A nanobody against a group I truncated hemoglobin

A surface that mixes oily and charged side chains poses a double problem: a partner must cover the hydrocarbon while compensating any polar group it takes away from water. The group I truncated hemoglobin of an uncultured Roseobacter species offers such a site, largely helical, with phenylalanines and leucines among histidines and arginines. The binder is a nanobody. All structures and outcomes here are computed predictions, not measurements.

Target sequence: MSSTFQKYGGFGAVSRVVLSFYEKVLDSDIVGHHFDGVDMPPLMDHQTKFVSALMGGPHAMTDDRLAHVHHALEITVAEFEEIVGLLSEAMREHGMAEADIRQVARDFEARRGFILRPGVQ

Starting nanobody: QVQLQESGGGVVGPGGSLRLACAFSGRINSNFVFAWFRQTPGEERDFVAAISWSSGSTSYGDFVEGRFTITRDNAKNTVNLQMNFLKPEDTADYYCAAFEAYPWNVRDEYWGQGTQVTVSS

Predicted structure:
Amino acid sequence: MSSTFQKYGGFGAVSRVVLSFYEKVLDSDIVGHHFDGVDMPPLMDHQTKFVSALMGGPHAMTDDRLAHVHHALEITVAEFEEIVGLLSEAMREHGMAEADIRQVARDFEARRGFILRPGVQ
Amino acid sequence: QVQLQESGGGVVGPGGSLRLACAFSGRINSNFVFAWFRQTPGEERDFVAAISWSSGSTSYGDFVEGRFTITRDNAKNTVNLQMNFLKPEDTADYYCAAFEAYPWNVRDEYWGQGTQVTVSS
């Protein structure tokens, strides 16, 4: 069984999804403020690797010890859910099947502990 | 590039206090999180505290138990760690670090040279 990454065309396809995703993120009244003043092109390459891993592509090494650092951003449940929704929307616009979108969303959900501070609402 | 310089380390008796300072230079954005880590020889670095540069939101390692306070001074480009009720097990090299953190990952990290804290009777 091939990964979602391979099924939909590897890094090239993922980078197009990521571009659409970040267009939505930058326009979001909920999460867009996290990207004020950010140099987007270098970030897009980094983010393409992250989303590729969520889709079953080559693994990016994640340093879990940095979760505590990341928790200082105080990402809310509403922000987390917005991010998952916008990624799902971008994947749908690029022709991904709903079952595959739900699987990627589940894999993103597995990172809740890295993204959200324990007990946050 | 961000450059970090720690100061304020030294020798103190048990129950005493020290204030560490971290001065930084270079360009940062609203996504920067500053942190203190500590390390004893032969061990991995332990997370001590973090603060979001833009919001002032904080995170602390479990061993801190309310004894340390991280603060920022945006006007002076400094991050400080007030350490109270120091114990011999707090003896370590303390490192200031800066991280460019986004809602679901960390892109870049920068480290200072460290400052030694010794707690001895």

Numbering runs sequentially along each chain, without an antibody scheme. Mutations are always in the binder, and the residues they touch belong to the target. Each round starts from the best design so far and is compared with it.

The first round changes tyrosine 102 to leucine in CDR3, the third binding loop. The tyrosine rests on target Phe35, Val38 and Leu43, and its backbone hydrogen bonds to His70. Predicted binding is unaffected, and the mutation is not kept. Leucine trades Val38 for Gln47 and retains the backbone bond, suggesting that the ring is dispensable.

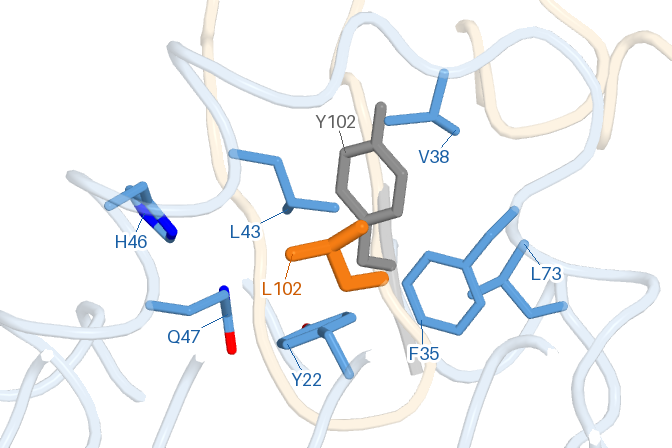
Tyrosine 102 (gray) to leucine (orange), with target residues including Phe35, Val38 and Leu43 in blue. Dashes in these pictures mark polar contacts in a single prediction; the description keeps to bonds found in a majority of the models.

The next round combines tyrosine 102 to tryptophan with proline 103 to methionine. The proline lies against target His34, Phe35, Ile75 and Ile83. The pair is predicted to be neutral and is set aside. Tryptophan repeats the tyrosine's contacts, while methionine also reaches Val31 and Glu79, apparently without net benefit.

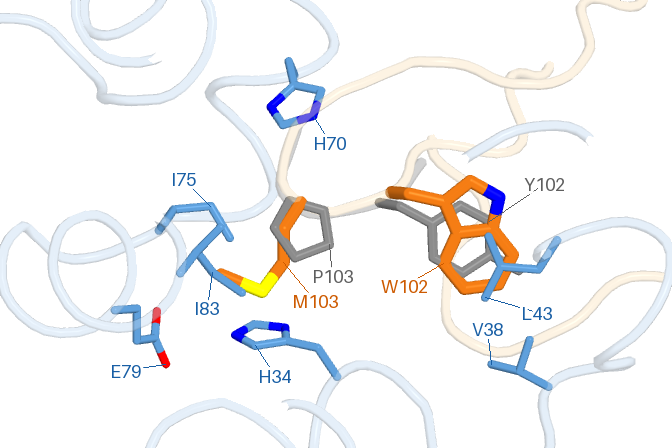
Tyrosine 102 to tryptophan and proline 103 to methionine, with target Val38, Leu43, Ile75 and Ile83.

Proline 103 to valine alters the same largely nonpolar contact. Swapping in valine is expected to leave an equally good binder, so proline stays. Valine loses Phe35 but holds the other partners, and its backbone bonds to His70. Several nonpolar shapes seem to serve here.

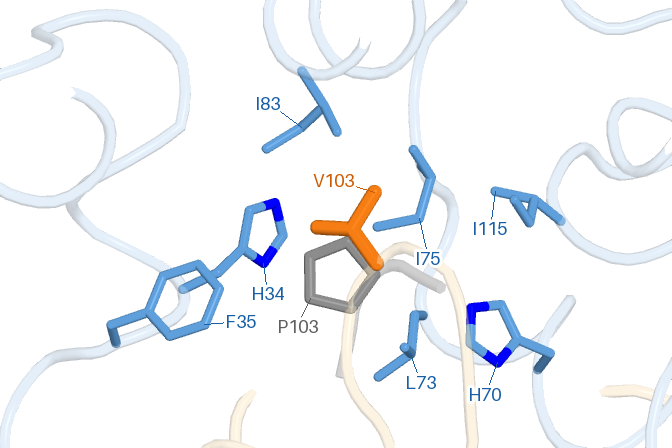
Proline 103 to valine, with target His34, Phe35, Ile75 and Ile83.

Phenylalanine 99 to tyrosine comes with alanine 101 to lysine. In CDR3, the phenylalanine covers target Leu66 and Val69, and the alanine touches Leu73. Carrying both, the binder forms a far weaker predicted interaction, and they are dropped. No reliable bound structure emerges. A hydroxyl or a long charged chain could each be costly against these oily partners.

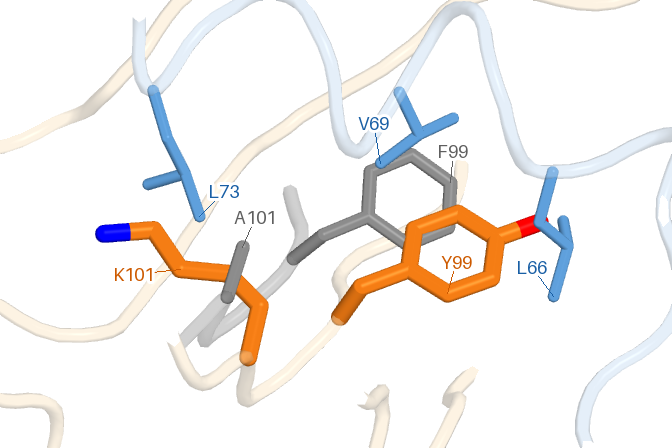
Phenylalanine 99 to tyrosine and alanine 101 to lysine, with target Leu66, Val69 and Leu73.

Alanine 50 to leucine, in CDR2, accompanies tryptophan 104 to tyrosine. The alanine grazes target Val69 and Ala72. The tryptophan sits among Phe21, Tyr22, Phe35, Phe50, Ile83 and Phe108 and hydrogen bonds to Gln47. Predicted binding suffers, and neither is kept. The placement becomes uncertain, perhaps because tyrosine underfills the aromatic pocket or because leucine crowds its neighbors.

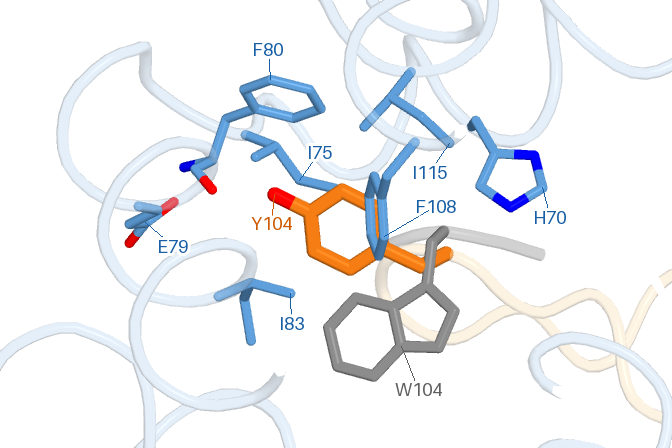
Tryptophan 104 to tyrosine, with target Phe80, Ile83, Phe108 and Ile115.

Tyrosine 102 to glutamine puts a polar amide where the ring meets target Phe35, Val38 and Leu43. It is predicted to be neutral and is not adopted. Only the Leu43 contact and the backbone bond to His70 remain, so the main chain may matter more than the side chain.

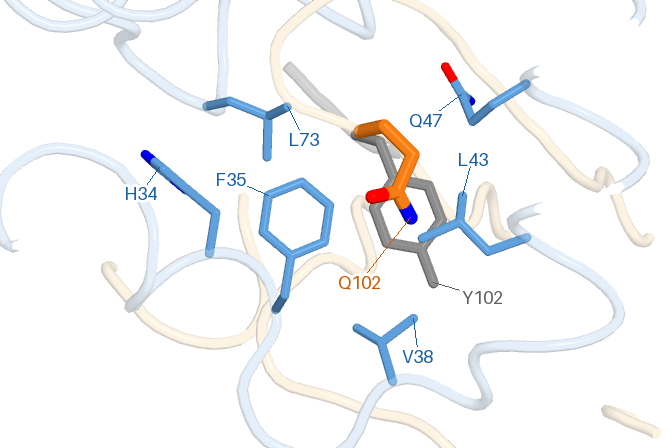
Tyrosine 102 to glutamine, with target Phe35, Val38 and Leu43.

Serine 57 to leucine replaces a CDR2 residue that hydrogen bonds to target Glu74 and the backbone of Ala72. The substitution is expected to leave a weaker binder, so serine stays. Leucine still touches Glu74 but makes neither bond. A bulky, oily group probably suits this polar spot poorly.

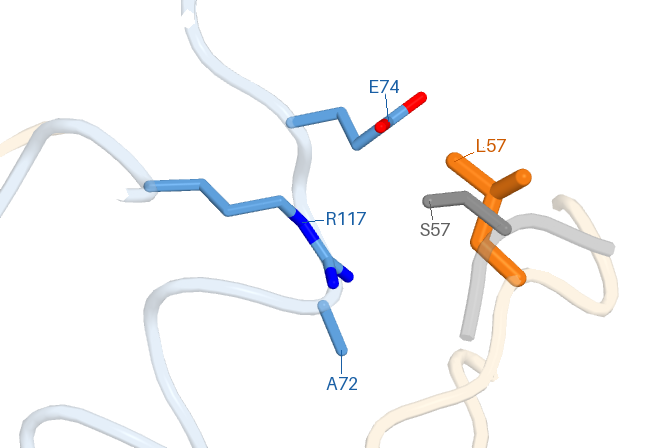
Serine 57 to leucine, with target Ala72, Glu74 and Arg117.

In CDR1, serine 30 to valine joins valine 33 to asparagine. The serine brushes target His33 and Asp36, while the valine leans on Val69 and Leu73. The modelled interaction is far weaker, and the pair is discarded. The binder finds no dependable position. An amide against hydrocarbon is a plausible cause, though the effects cannot be separated.

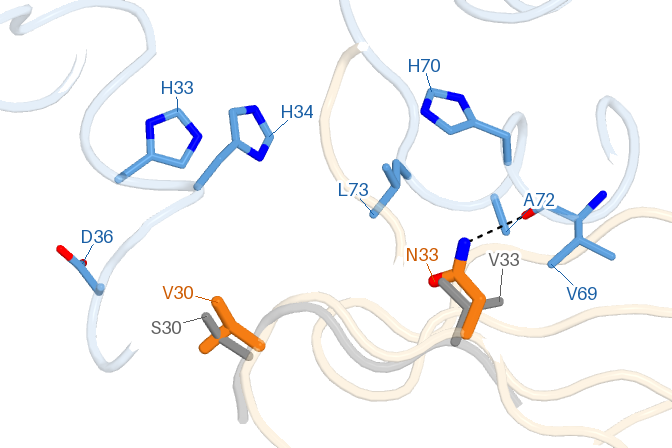
Serine 30 to valine and valine 33 to asparagine, with target His33, Asp36, Val69 and Leu73.

Valine 106 to isoleucine adds one carbon to a CDR3 side chain touching target Leu66. Predicted binding improves, making this the best design so far. Isoleucine retains Leu66 and reaches Thr62, Val69 and Phe114, probably filling space that valine leaves empty.

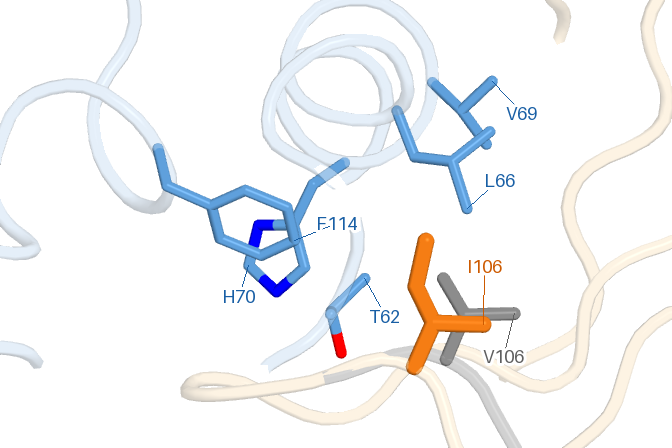
Valine 106 to isoleucine, with target Thr62, Leu66, Val69 and Phe114.

Alanine 101 to arginine replaces the methyl group beside target Leu73. It is predicted to be highly detrimental and is dropped. No credible complex results. This time the mutation stands alone, and together with the earlier lysine it suggests that the position cannot house a long, positive side chain.

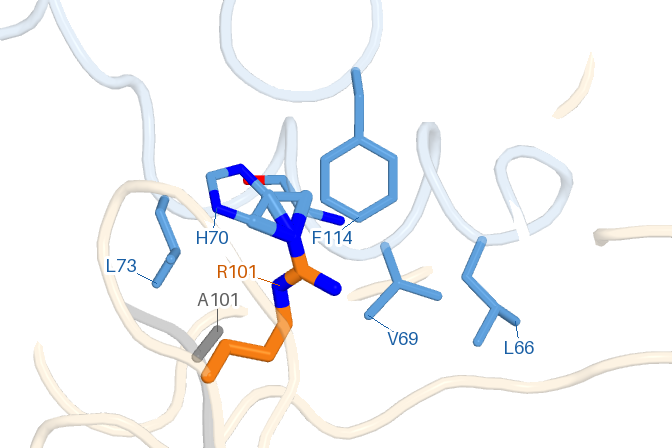
Alanine 101 to arginine, with target Leu66, Val69, His70 and Leu73.

Tyrosine 102 to threonine is paired with asparagine 105 to aspartate. The tyrosine still covers target Phe35, Val38 and Leu43; the asparagine now touches Phe50 and hydrogen bonds to His46 and Gln47. Swapping in the pair is expected to give a stronger binder, and both are carried forward. Threonine keeps just the backbone bond to His70. Aspartate retains Phe50 and His46, bonds to Thr62 and, through its backbone, His70, and forms a salt bridge with Arg111. That charge pairing is a likely source of the gain, although neither mutation is tested alone.

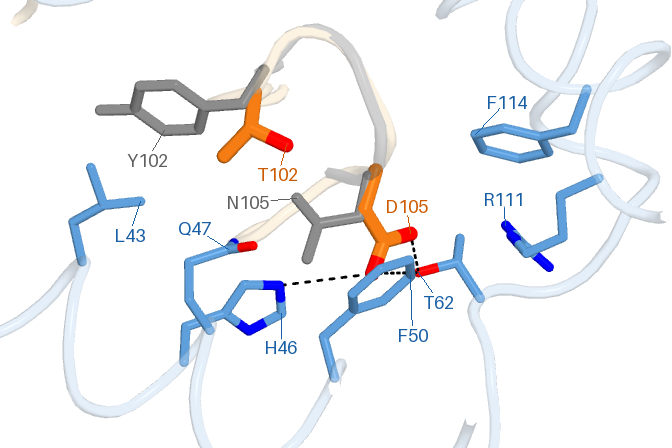
Tyrosine 102 to threonine and asparagine 105 to aspartate, with target His46, Phe50, Thr62 and Arg111.

Serine 52 to valine, in CDR2, comes with alanine 101 to serine. The old residues lie only loosely against the target, the first at Ala72 and the second at His70 and Leu73. The predicted interaction matches that of the best design so far, which stands. Valine settles onto Ala72 and Leu73, while the new serine scarcely meets Leu73. Position 101 seems to tolerate a small polar group, at least in this pairing.

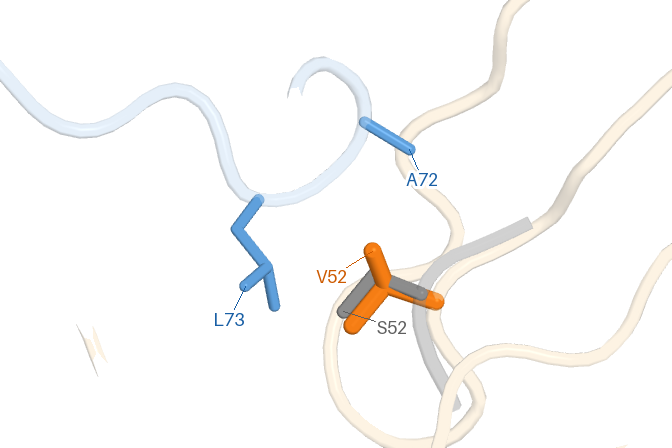
Serine 52 to valine, with target Ala72 and Leu73.

The next round combines serine 57 to isoleucine, serine 59 to isoleucine and phenylalanine 99 to aspartate. Serine 57 bonds to target Ala72 and Glu74, serine 59 bonds to the His68 backbone, and the phenylalanine covers Leu66 and Val69. Predicted binding suffers badly, and all are discarded. No trustworthy structure is available, but added bulk at the serines and a charge against hydrocarbon could each contribute.

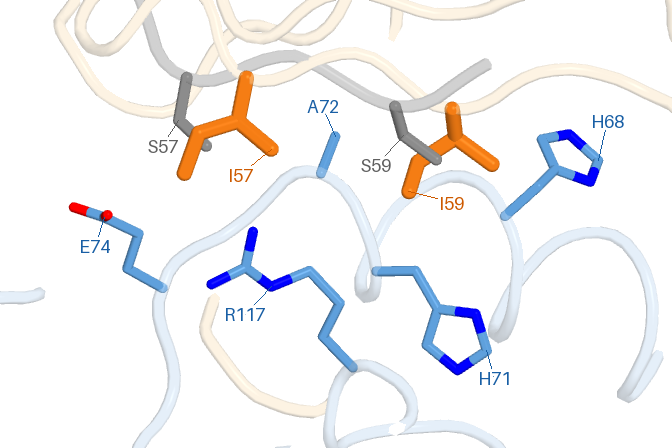
Serines 57 and 59 to isoleucine, with target His68, Ala72 and Glu74.

Asparagine 29 to proline changes a CDR1 residue that skims target Gly37. It is predicted to be neutral and is not retained. Proline makes no lasting contact. The binder's Ser30 gains a bond to the Asp36 backbone and its Asn31 meets Val38, but bonds to target His34 and Glu74 disappear, so the changes may cancel.

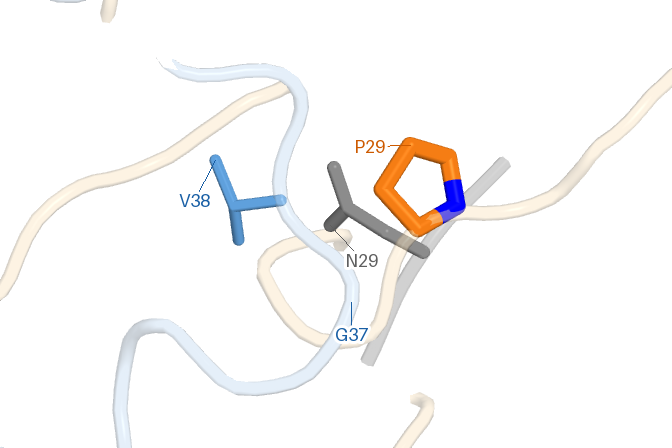
Asparagine 29 to proline, with target Gly37 and Val38.

Asparagine 29 to proline returns alongside serine 57 to glycine and arginine 107 to tyrosine. The asparagine skims target Gly37, the serine bonds to Ala72 and Glu74, and the arginine, in CDR3, lies on His46. The trio is expected to make a stronger binder and becomes the best design so far. Tyrosine covers both Leu43 and His46, while glycine gives up the serine's bonds. Since proline alone is neutral, the gain probably involves the added ring, the glycine's flexibility or both. The earlier cost of leucine 57 may therefore reflect bulk more than lost bonds.

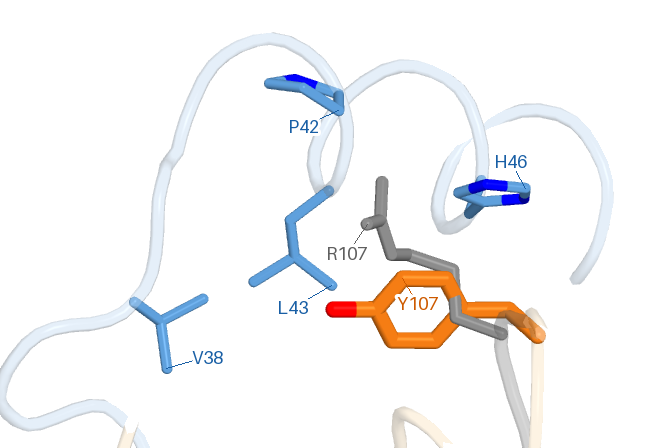
Arginine 107 to tyrosine, with target Pro42, Leu43 and His46.

Serine 30 to asparagine, aspartate 105 to glycine and tyrosine 107 to arginine are then made together. The serine bonds to the target's Asp36 backbone, the aspartate engages Phe50, Thr62 and Arg111, and the tyrosine covers Leu43 and His46. The predicted interaction is far weaker, and none is kept. Asparagine and arginine preserve the old contacts and add a little, whereas glycine loses all the aspartate's partners. That loss, salt bridge included, is the likeliest explanation, though it is not isolated.

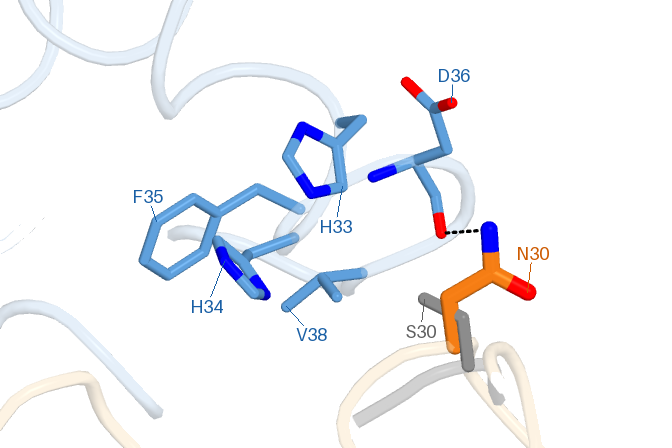
Serine 30 to asparagine, with target His33, His34 and Asp36.

The best design overall carries Pro29, Gly57, Thr102, Asp105, Ile106 and Tyr107. It is predicted to bind far better than the starting nanobody, with a confidently modelled interface.

Final sequence: QVQLQESGGGVVGPGGSLRLACAFSGRIPSNFVFAWFRQTPGEERDFVAAISWSSGGTSYGDFVEGRFTITRDNAKNTVNLQMNFLKPEDTADYYCAAFEATPWDIYDEYWGQGTQVTVSS

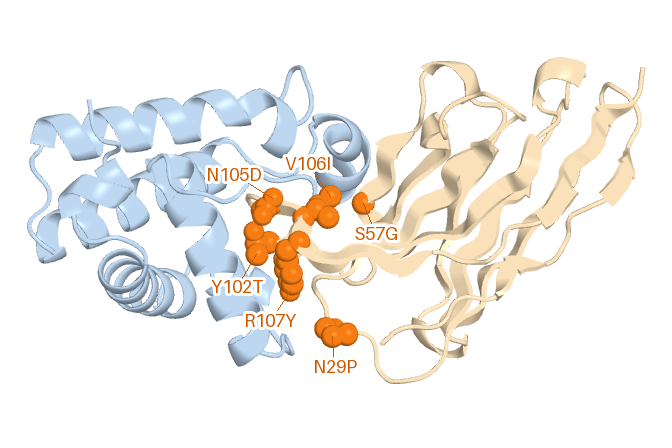
The final complex, with the target pale blue, the binder pale orange and side chains that differ from the start as orange spheres.

Against this target, the predictions favor an interface centered on the binder's CDR3: Trp104 in the phenylalanine-rich pocket, Asp105 paired with target Arg111, and Ile106 against target Leu66, Val69 and Phe114. Around this core, they favor nonpolar binder residues at 33, 99 and 103, and are consistent with an aromatic ring at 107 and a serine at 59 bonded to the target backbone. Position 102 accepts varied side chains while its backbone holds target His70. Positions 57 and 101 are best kept small. The predictions argue against bulky hydrocarbon at 57 and long positive chains at 101 and, less certainly because those mutations come in groups, against polar groups at 33 or 99, a smaller ring at 104 and removal of the acid at 105.